Nanobody replacements at a helix and loop surface of a PAC2 family protein

The nanobody covers a patch on a PAC2 family protein from Nitrososphaerota made of two helical stretches, the loops that follow them and a bit of a nearby strand. The surface mixes charged side chains with small residues that leave the backbone accessible.

Target sequence: MKFRVTQIPSRVNKLVAGLPDMGNVAGIAMEHLIREMRLEPFATCVDTWPPFVTHRQGIIEFERGKYALYFRDGLNFIAMTGTHQPSEPSLLYELCENVLDIAQQAGVEEVYTIGAAHYEDVITEPPRVFHAALSNAMDEKLRGHGSAPLESEGYITGFNGLLLGIASERGLTGACLLGEIGDPHVRQPAAAKAVLEVLSSILGITLDYTQLDEEIDRIRAARALERMYRRGRAPGVM

Starting nanobody: DVQLVESGGGLVQPGGSLRLSCAASESLSRINVVAWYRQGPGEQRELVAVILLSGSTIYADSVKGRFTISRDNAKNMVYLLMSNLRPEDTAVYYCNRGPEEPWGQGTQVTVSS

Predicted structure:
């Protein structure tokens, strides 16, 4: 795995990273952040095959995977995302090492990843944001930015968890920000927006949420229609 | 940088009410999060309430149901309405947009009978 690097930014304090996972919370959030902040790639790796294809209206679409780091002059953070989770544990570890090597050359001291916390019954709108922090100091910081510590015990798997474990061994601090979701198998733009609100506070930036709000509204409208049909119909009508 | 200035503290009897104000020096609509903290005599500073730009709120367990945080972006103000005050609510209260930011002077709240 090799990154083609153009020029590494200097004096950048924070890394924000996430690869697609449950509800595509990380994917949606990172795509929105990169687009709205007009970030440009400065390190790219395109030599991987994702363990999937996509489909649209019955047609298979396939592209090679990529991982990239993004920046824009005047910002205090680097963004990292990609098309997929690495298919092999050794590739996952190698990706984490490469990302942190590049981030540390830029001066990064704080690492934030994005994930989802899956609950069977997500009741409240907007979704809650949880965190798993590398230190008590980070936990206290994040509470002040509007997230709460993750209540359960367990694993944060994949890139979005392992990156923090490796970052900690390197003497970095940070946390995973987890958007509350009820269904890990469908897009969760509301959870992504909730995470971005907390992340924007940490980064000191302002985002335009119009595109996310439109998707959220479409999903709410579709669910409302579905409930109305079930409640107002004889058995067997959809 | 945006400066947040606390005011509205004072002496109040147990069971009373008080509203604290947090005035922003620039547009509050550009501040994602504002939080109220407090520090009692001989204690560490603790988080009391948080309000996000979306209007979502979070409260410490010790103040749930008694305190209400709100924001008025048009007036560049964040408020903490404190009701049913108790002696243990006695503290210097601070507002901040992240605990890593410099702290202001705070505003003293004293609940005494």
């Amino acid at each position: 795995m090799k990154f083609r690097v153009t020029q590494i930014p200097s004096r950048v304090n924070k890394l924000v990273a996430g690869l697609p996972d449950m509800g595509n919370v990380a994917g949606i959030a990172m795509e929105h952040l990169i687009r709205e902040m007009r970030l440009e790639p400065f390190a790219t790796c395109v030599d991987t095959w994702p363990p999937f294809v996509t489909h649209r209206q019955g047609i298979i679409e396939f592209e090679r995977g990529k991982y990239a780091l993004y920046f824009r002059d005047g910002l205090n953070f680097i963004a990292m995302t990609g098309t997929h989770q690495p298919s092999e544990p050794s590739l996952l570890y190698e990706l984490c090492e490469n990302v942190l090597d590049i981030a540390q050359q830029a001066g990064v001291e704080e690492v934030y990843t994005i994930g989802a916390a899956h609950y069977e019954d997500v009741i409240t709108e907007p979704p809650r944001v949880f965190h798993a922090a590398l230190s008590n100091a980070m936990d206290e910081k994040l509470r002040g930015h509007g997230s709460a510590p993750l209540e359960s015990e367990g694993y944060i798997t994949g890139f979005n968890g392992l990156l923090l474990g490796i970052a900690s061994e390197r003497g970095l601090t940070g946390a995973c920000l987890l958007g509350e979701i009820g269904d890990p198998h469908v897009r969760q733009p509301a959870a992504a927006k909730a995470v971005l609100e907390v992340l924007s506070s940490i980064l000191g930036i302002t985002l335009d949420y119009t595109q996310l709000d439109e998707e959220i509204d479409r999903i709410r409208a579709a669910r409302a229609l579905e409930r109305m049909y079930r409640r107002g119909r004889a058995p067997g009508v959809m | 940088d945006v400066q947040l200035v606390e005011s509205g503290g004072g002496l109040v009897q147990p069971g009373g009410s008080l509203r604290l104000s947090c005035a922003a020096s620039e547009s509050l609509s550009r501040i994602n999060v504002v939080a109220w903290y407090r520090q009692g005599p001989g204690e560490q500073r603790e988080l009391v309430a948080v309000i996000l730009l979306s209007g979502s709120t979070i409260y410490a367990d010790s103040v749930k149901g008694r305190f209400t945080i709100s924001r008025d972006n048009a007036k560049n103000m964040v408020y903490l309405l404190m009701s049913n005050l108790r002696p243990e609510d006695t503290a210097v209260y601070y507002c901040n947009r992240g605990p890593e930011e410099p702290w202001g002077q705070g505003t003293q709240v004293t609940v005494s009978s």

All structures and outcomes here come from computed predictions, and no affinity has been measured. Numbering runs sequentially along each chain rather than following an antibody scheme. Each mutant is built on and compared with the reference, the best design so far.

The first mutant is S54G/G98E. In CDR2, Ser54 hydrogen bonds to target Glu197, while Gly98 in CDR3 grazes target His145. Once the pair is introduced, the binder is predicted to become much weaker. No reliable pose emerges, so the cause could be the lost hydroxyl, the added bulk and charge, or both.

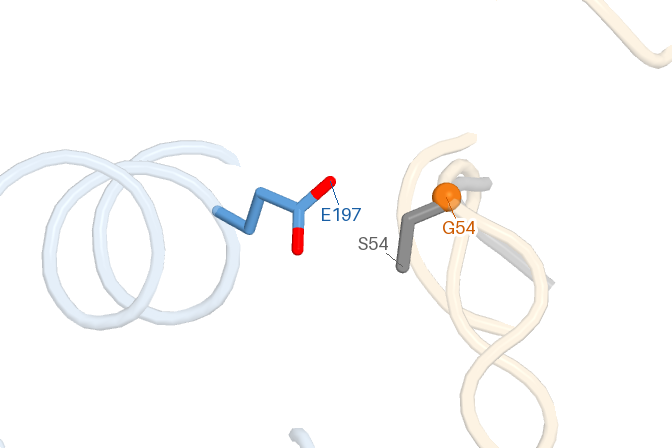
S54G laid onto the earlier pose beside target Glu197, with the old side chain gray, the new one orange and target residues blue. Dashes in these pictures mark polar contacts in a single prediction; the text follows the consensus of the predictions, so the two can differ.

I58H replaces a CDR2 isoleucine that rests on target Gly146. It appears to improve predicted binding and becomes the reference. His58 lies against target Arg128, Phe130, Ser147 and Ala148 and hydrogen bonds to the Val129 backbone, so a polar ring probably helps by engaging the strand. Binder Asn32 also trades target Ser201 for Glu197 and gains a hydrogen bond to Tyr209.

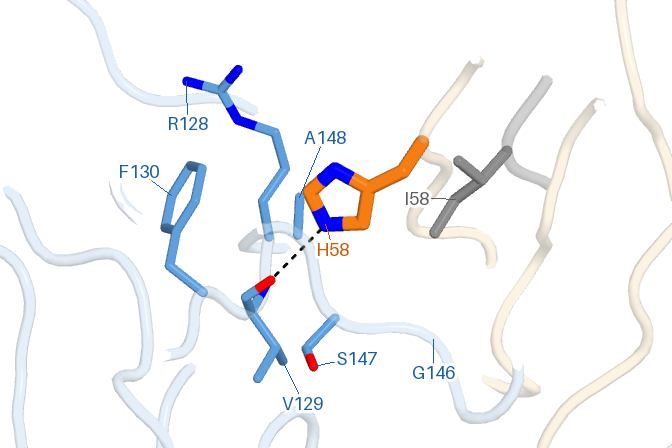
I58H with target Arg128, Val129, Phe130 and Gly146 to Ala148.

V33N/S56E alters Val33 in CDR1, which sits against target His145 and Ser201, and Ser56 in CDR2, which touches target Pro126 and bonds to the Pro127 backbone. In this variant, the modelled interaction is greatly weakened. Asn33 finds hydrogen bonds to the target backbone at His145 and Glu197, but Glu56 lands near the like charge of Glu197. Repulsion and the cost of burying an amide are both plausible causes.

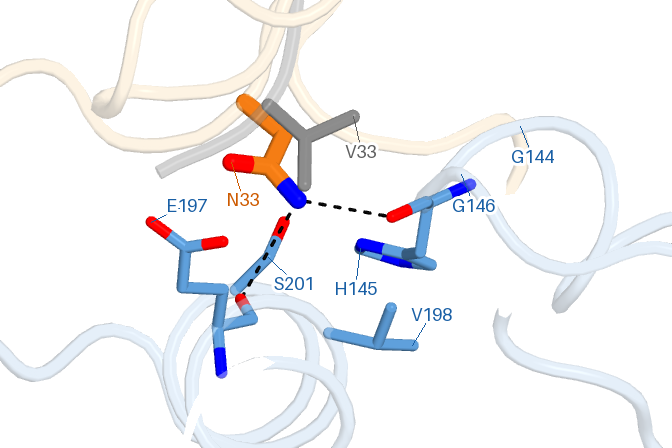
V33N with target His145, Glu197 and Ser201.

V34M/H58I changes a CDR1 valine with no steady target contact and removes the histidine that reaches the target strand. With these replacements, the binder is expected to become far weaker. Met34 makes no steady contact either, and Ile58 falls back to target Gly146. Losing the strand contacts probably matters, though Met34 may add an indirect penalty.

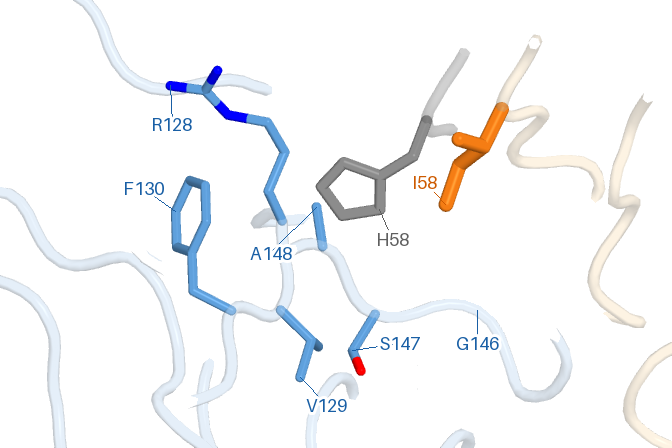
H58I with target Arg128 to Phe130 and Gly146 to Ala148.

L52R replaces a CDR2 leucine lying against target Gly146 and Val198. It appears to improve computed binding, and the reference now carries I58H/L52R. Arg52 forms a salt bridge with target Glu197, leans on Ala194 and hydrogen bonds to the Pro127 backbone. Its reach and positive charge seem to outweigh what its neighbours give up: Ser56 loses its bond to target Pro127, and His58 its contact with target Arg128.

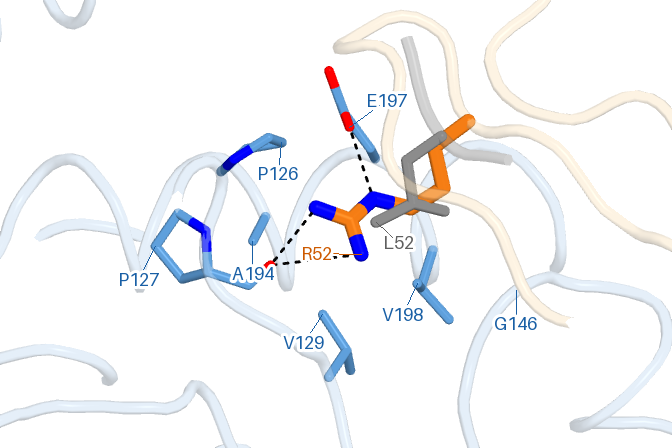
L52R with target Pro127, Gly146, Ala194, Glu197 and Val198.

R52S/S56G replaces that salt-bridging arginine along with Ser56, which now only brushes target Pro126. In this variant, the predicted interaction is weakened. Ser52 hardly reaches target Glu197, while Gly56 remains marginal. The missing arginine contacts are the likelier cause, although the replacements are not tested separately.

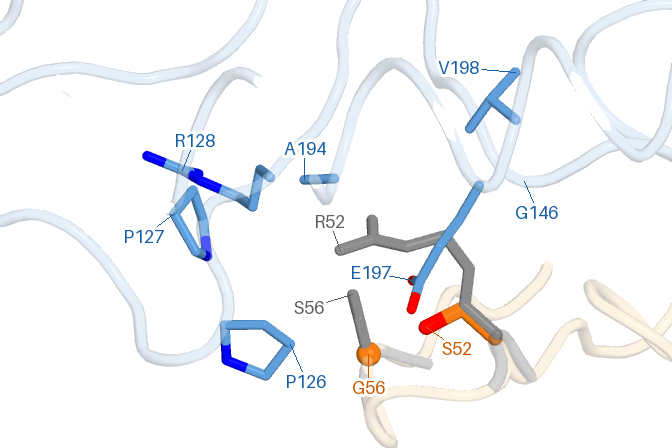
R52S/S56G with target Pro126, Pro127, Ala194 and Glu197.

P99V changes a CDR3 proline nestled against target Lys141, Gly144 and His145. Once it is introduced, the binder becomes weaker in the prediction. Val99 keeps only Lys141, and neighbouring binder Glu100 loses its hydrogen bond to target His145. The proline ring may both fit the helix end and orient the next residue.

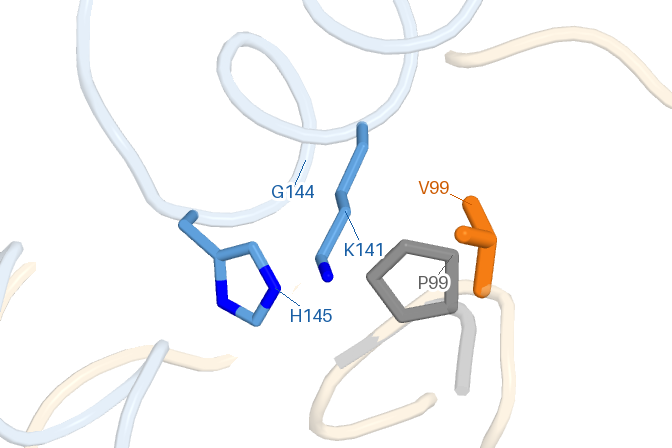
P99V with target Lys141, Gly144 and His145.

R30E/N32S lies in CDR1. Arg30 touches target Thr206 and bonds to it through its own backbone, while Asn32 contacts target Glu197 and bonds to Tyr209 and the Ile205 backbone. The pair appears to have essentially no effect on predicted binding, and the reference stays. Glu30 keeps the Thr206 contacts, as suits a backbone interaction. Ser32 still touches Glu197 and bonds to target Ser200, which may offset the bonds lost.

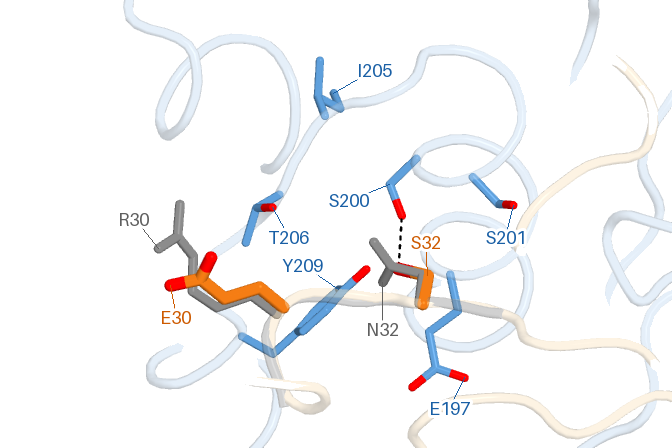
R30E/N32S with target Glu197, Ser200, Ile205, Thr206 and Tyr209.

V33I adds one carbon to the side chain facing target His145 and Ser201. In this variant, the computed interaction is sharply weakened. Ile33 touches the same residues, so the contacts do not explain the drop. The space may simply be too tight for more than valine.

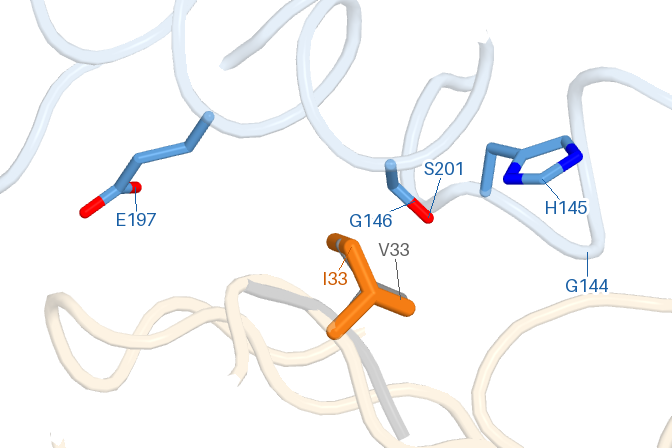
V33I with target His145, Gly146 and Ser201.

V50P/H58I changes two CDR2 residues that now make only glancing contact, Val50 with target Arg143, Gly144 and Gly146, and His58 with target Ala148. Once both are introduced, the binder is predicted to become tighter, and this is the new reference. Pro50 settles on target Gly146, and Ile58 on Gly146 and Ser147. Histidine may have become dispensable after its strand contacts faded in the Arg52 background, but neither replacement can be credited alone.

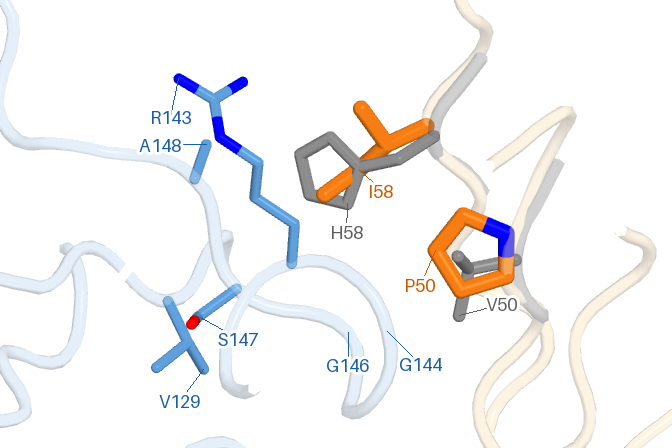
V50P/H58I with target Arg143, Gly144, Gly146, Ser147 and Ala148.

E100P replaces the CDR3 glutamate that hydrogen bonds to target His145. It appears to impair modelled binding severely. Pro100 has no steady contact, and although the binder's Pro99 backbone picks up a bond to His145, its Arg97 backbone loses one to target Ser201. Loss of the carboxylate and a reshaped loop probably both contribute.

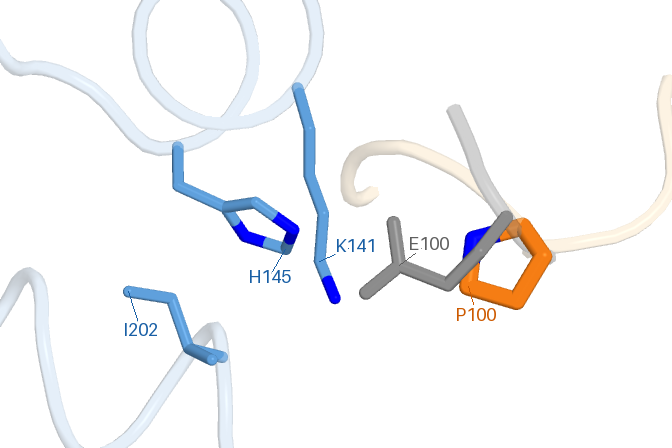
E100P with target Lys141, His145 and Ile202.

I58K puts a charge in place of the isoleucine covering target Gly146 and Ser147. In this variant, the predicted interaction is greatly weakened. Lys58 rests only on target Ala148, apparently offering neither the compact fit of isoleucine nor the strand contacts histidine once made.

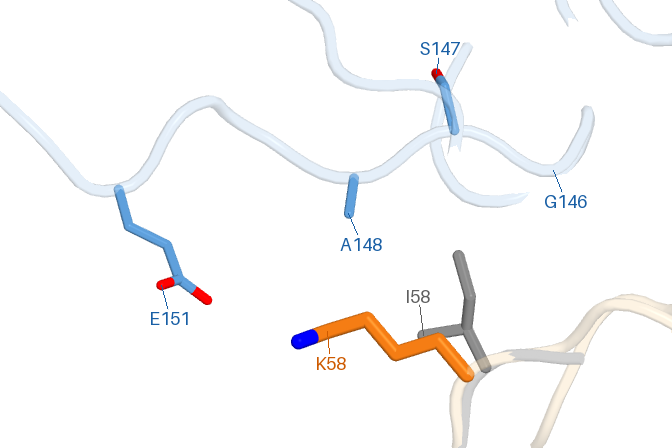
I58K with target Gly146, Ser147, Ala148 and Glu151.

V33T/P99G changes two neighbours of target His145: Val33, which also touches target Ser201, and Pro99, which also touches target Lys141. With both in place, the binder is expected to become weaker. Thr33 stays on His145 and bonds to its backbone but leaves Ser201, while Gly99 has no steady contact. The new bond seemingly cannot repay the lost packing and added flexibility.

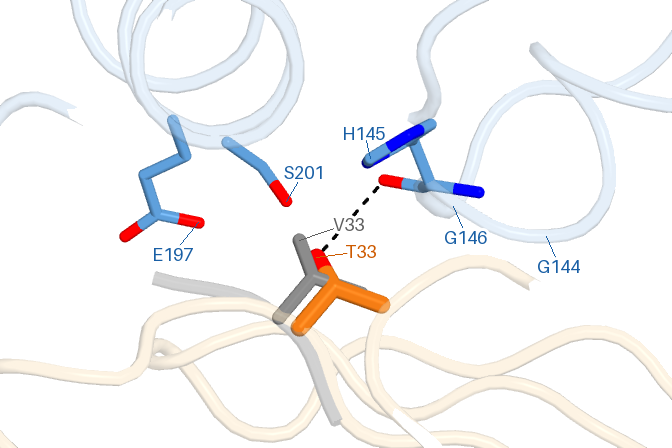
V33T with target His145, Glu197 and Ser201.

E100K reverses the charge of the side chain bonded to target His145. It appears to impair predicted binding drastically, leaving no dependable pose to inspect. Lysine cannot accept a hydrogen bond as glutamate does, and nearby target Lys141 might repel it.

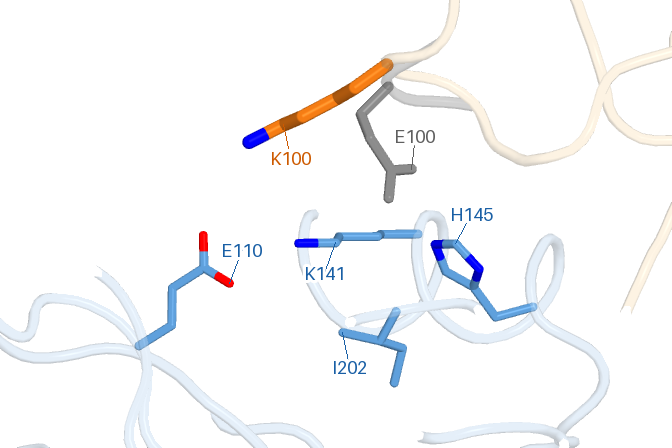
E100K with target Lys141, His145 and Ile202.

A35V/G98A enlarges Ala35 in CDR1 and Gly98 in CDR3, which skim target Gly144 and His145 respectively. In this variant, the modelled interaction is weakened. Neither new side chain gains real contact. Binder Leu47 loses target Gly144, Arg97 loses its bond to target Ser201, and Pro99 shifts from target Lys141 to Gly144, suggesting that the extra bulk displaces neighbours.

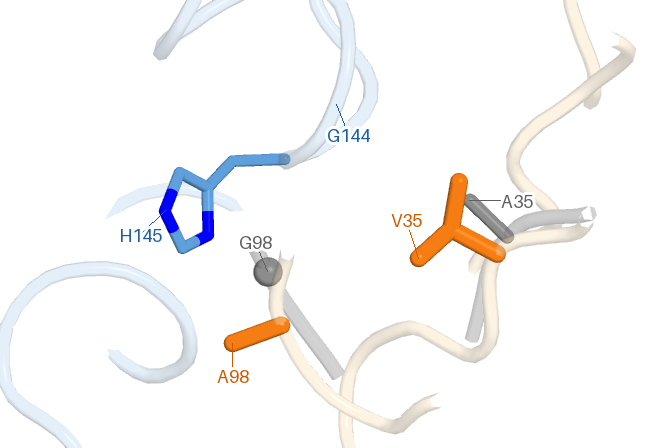
A35V/G98A with target Gly144 and His145.

R97L replaces the CDR3 arginine whose backbone bonds to target Ser201. Once it is introduced, the binder is predicted to be neither clearly tighter nor weaker, so the reference is kept. Leu97 only brushes target Gly144, His145 and Ser201, which suggests that the arginine and its backbone bond contribute little.

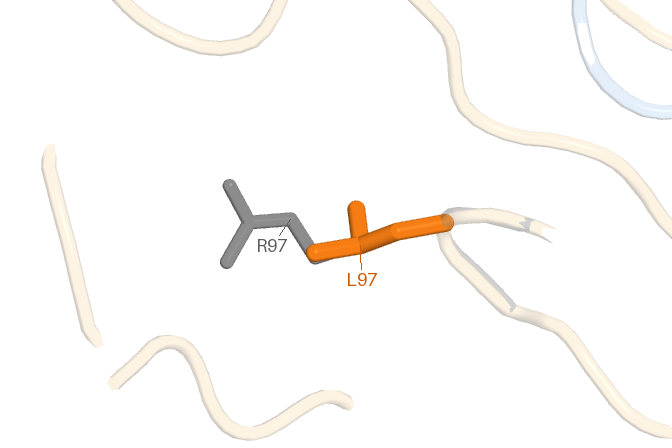
R97L, with no target residue close enough to be drawn.

The best design overall is V50P/L52R, with position 58 back at its original isoleucine. It is predicted to bind far better than the starting nanobody, and its interface is modelled with confidence.

Final sequence: DVQLVESGGGLVQPGGSLRLSCAASESLSRINVVAWYRQGPGEQRELVAPIRLSGSTIYADSVKGRFTISRDNAKNMVYLLMSNLRPEDTAVYYCNRGPEEPWGQGTQVTVSS

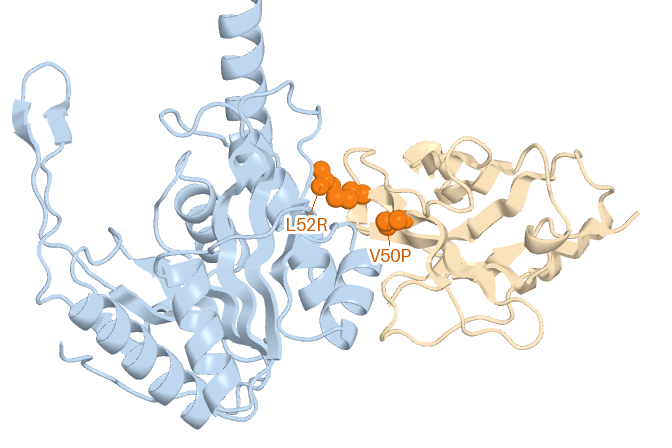
The final complex, with the target pale blue, the binder pale orange and the side chains that differ from the start as orange spheres.

Against this target, the predictions favor a CDR2 that meets target Glu197 with a long, positive side chain at 52 and a hydrogen-bonding serine at 54. They also favor compact packing over target Gly146 and Ser147, supplied by Pro50 and Ile58 together. Position 58 depends on context, since histidine is preferred alongside Val50 and Leu52. Around target His145, the preferred binder residues are valine at 33, proline at 99 and glutamate at 100, with small residues kept at 35 and 98.

Binder position 97, and 30 and 32 changed as a pair, look more forgiving. The predictions argue against lysine at 58 or 100, proline at 100 and extra bulk at 33. Less certainly, because they appear only in double mutants, they also disfavor polar residues at 33 and an acidic side chain at 56 near target Glu197.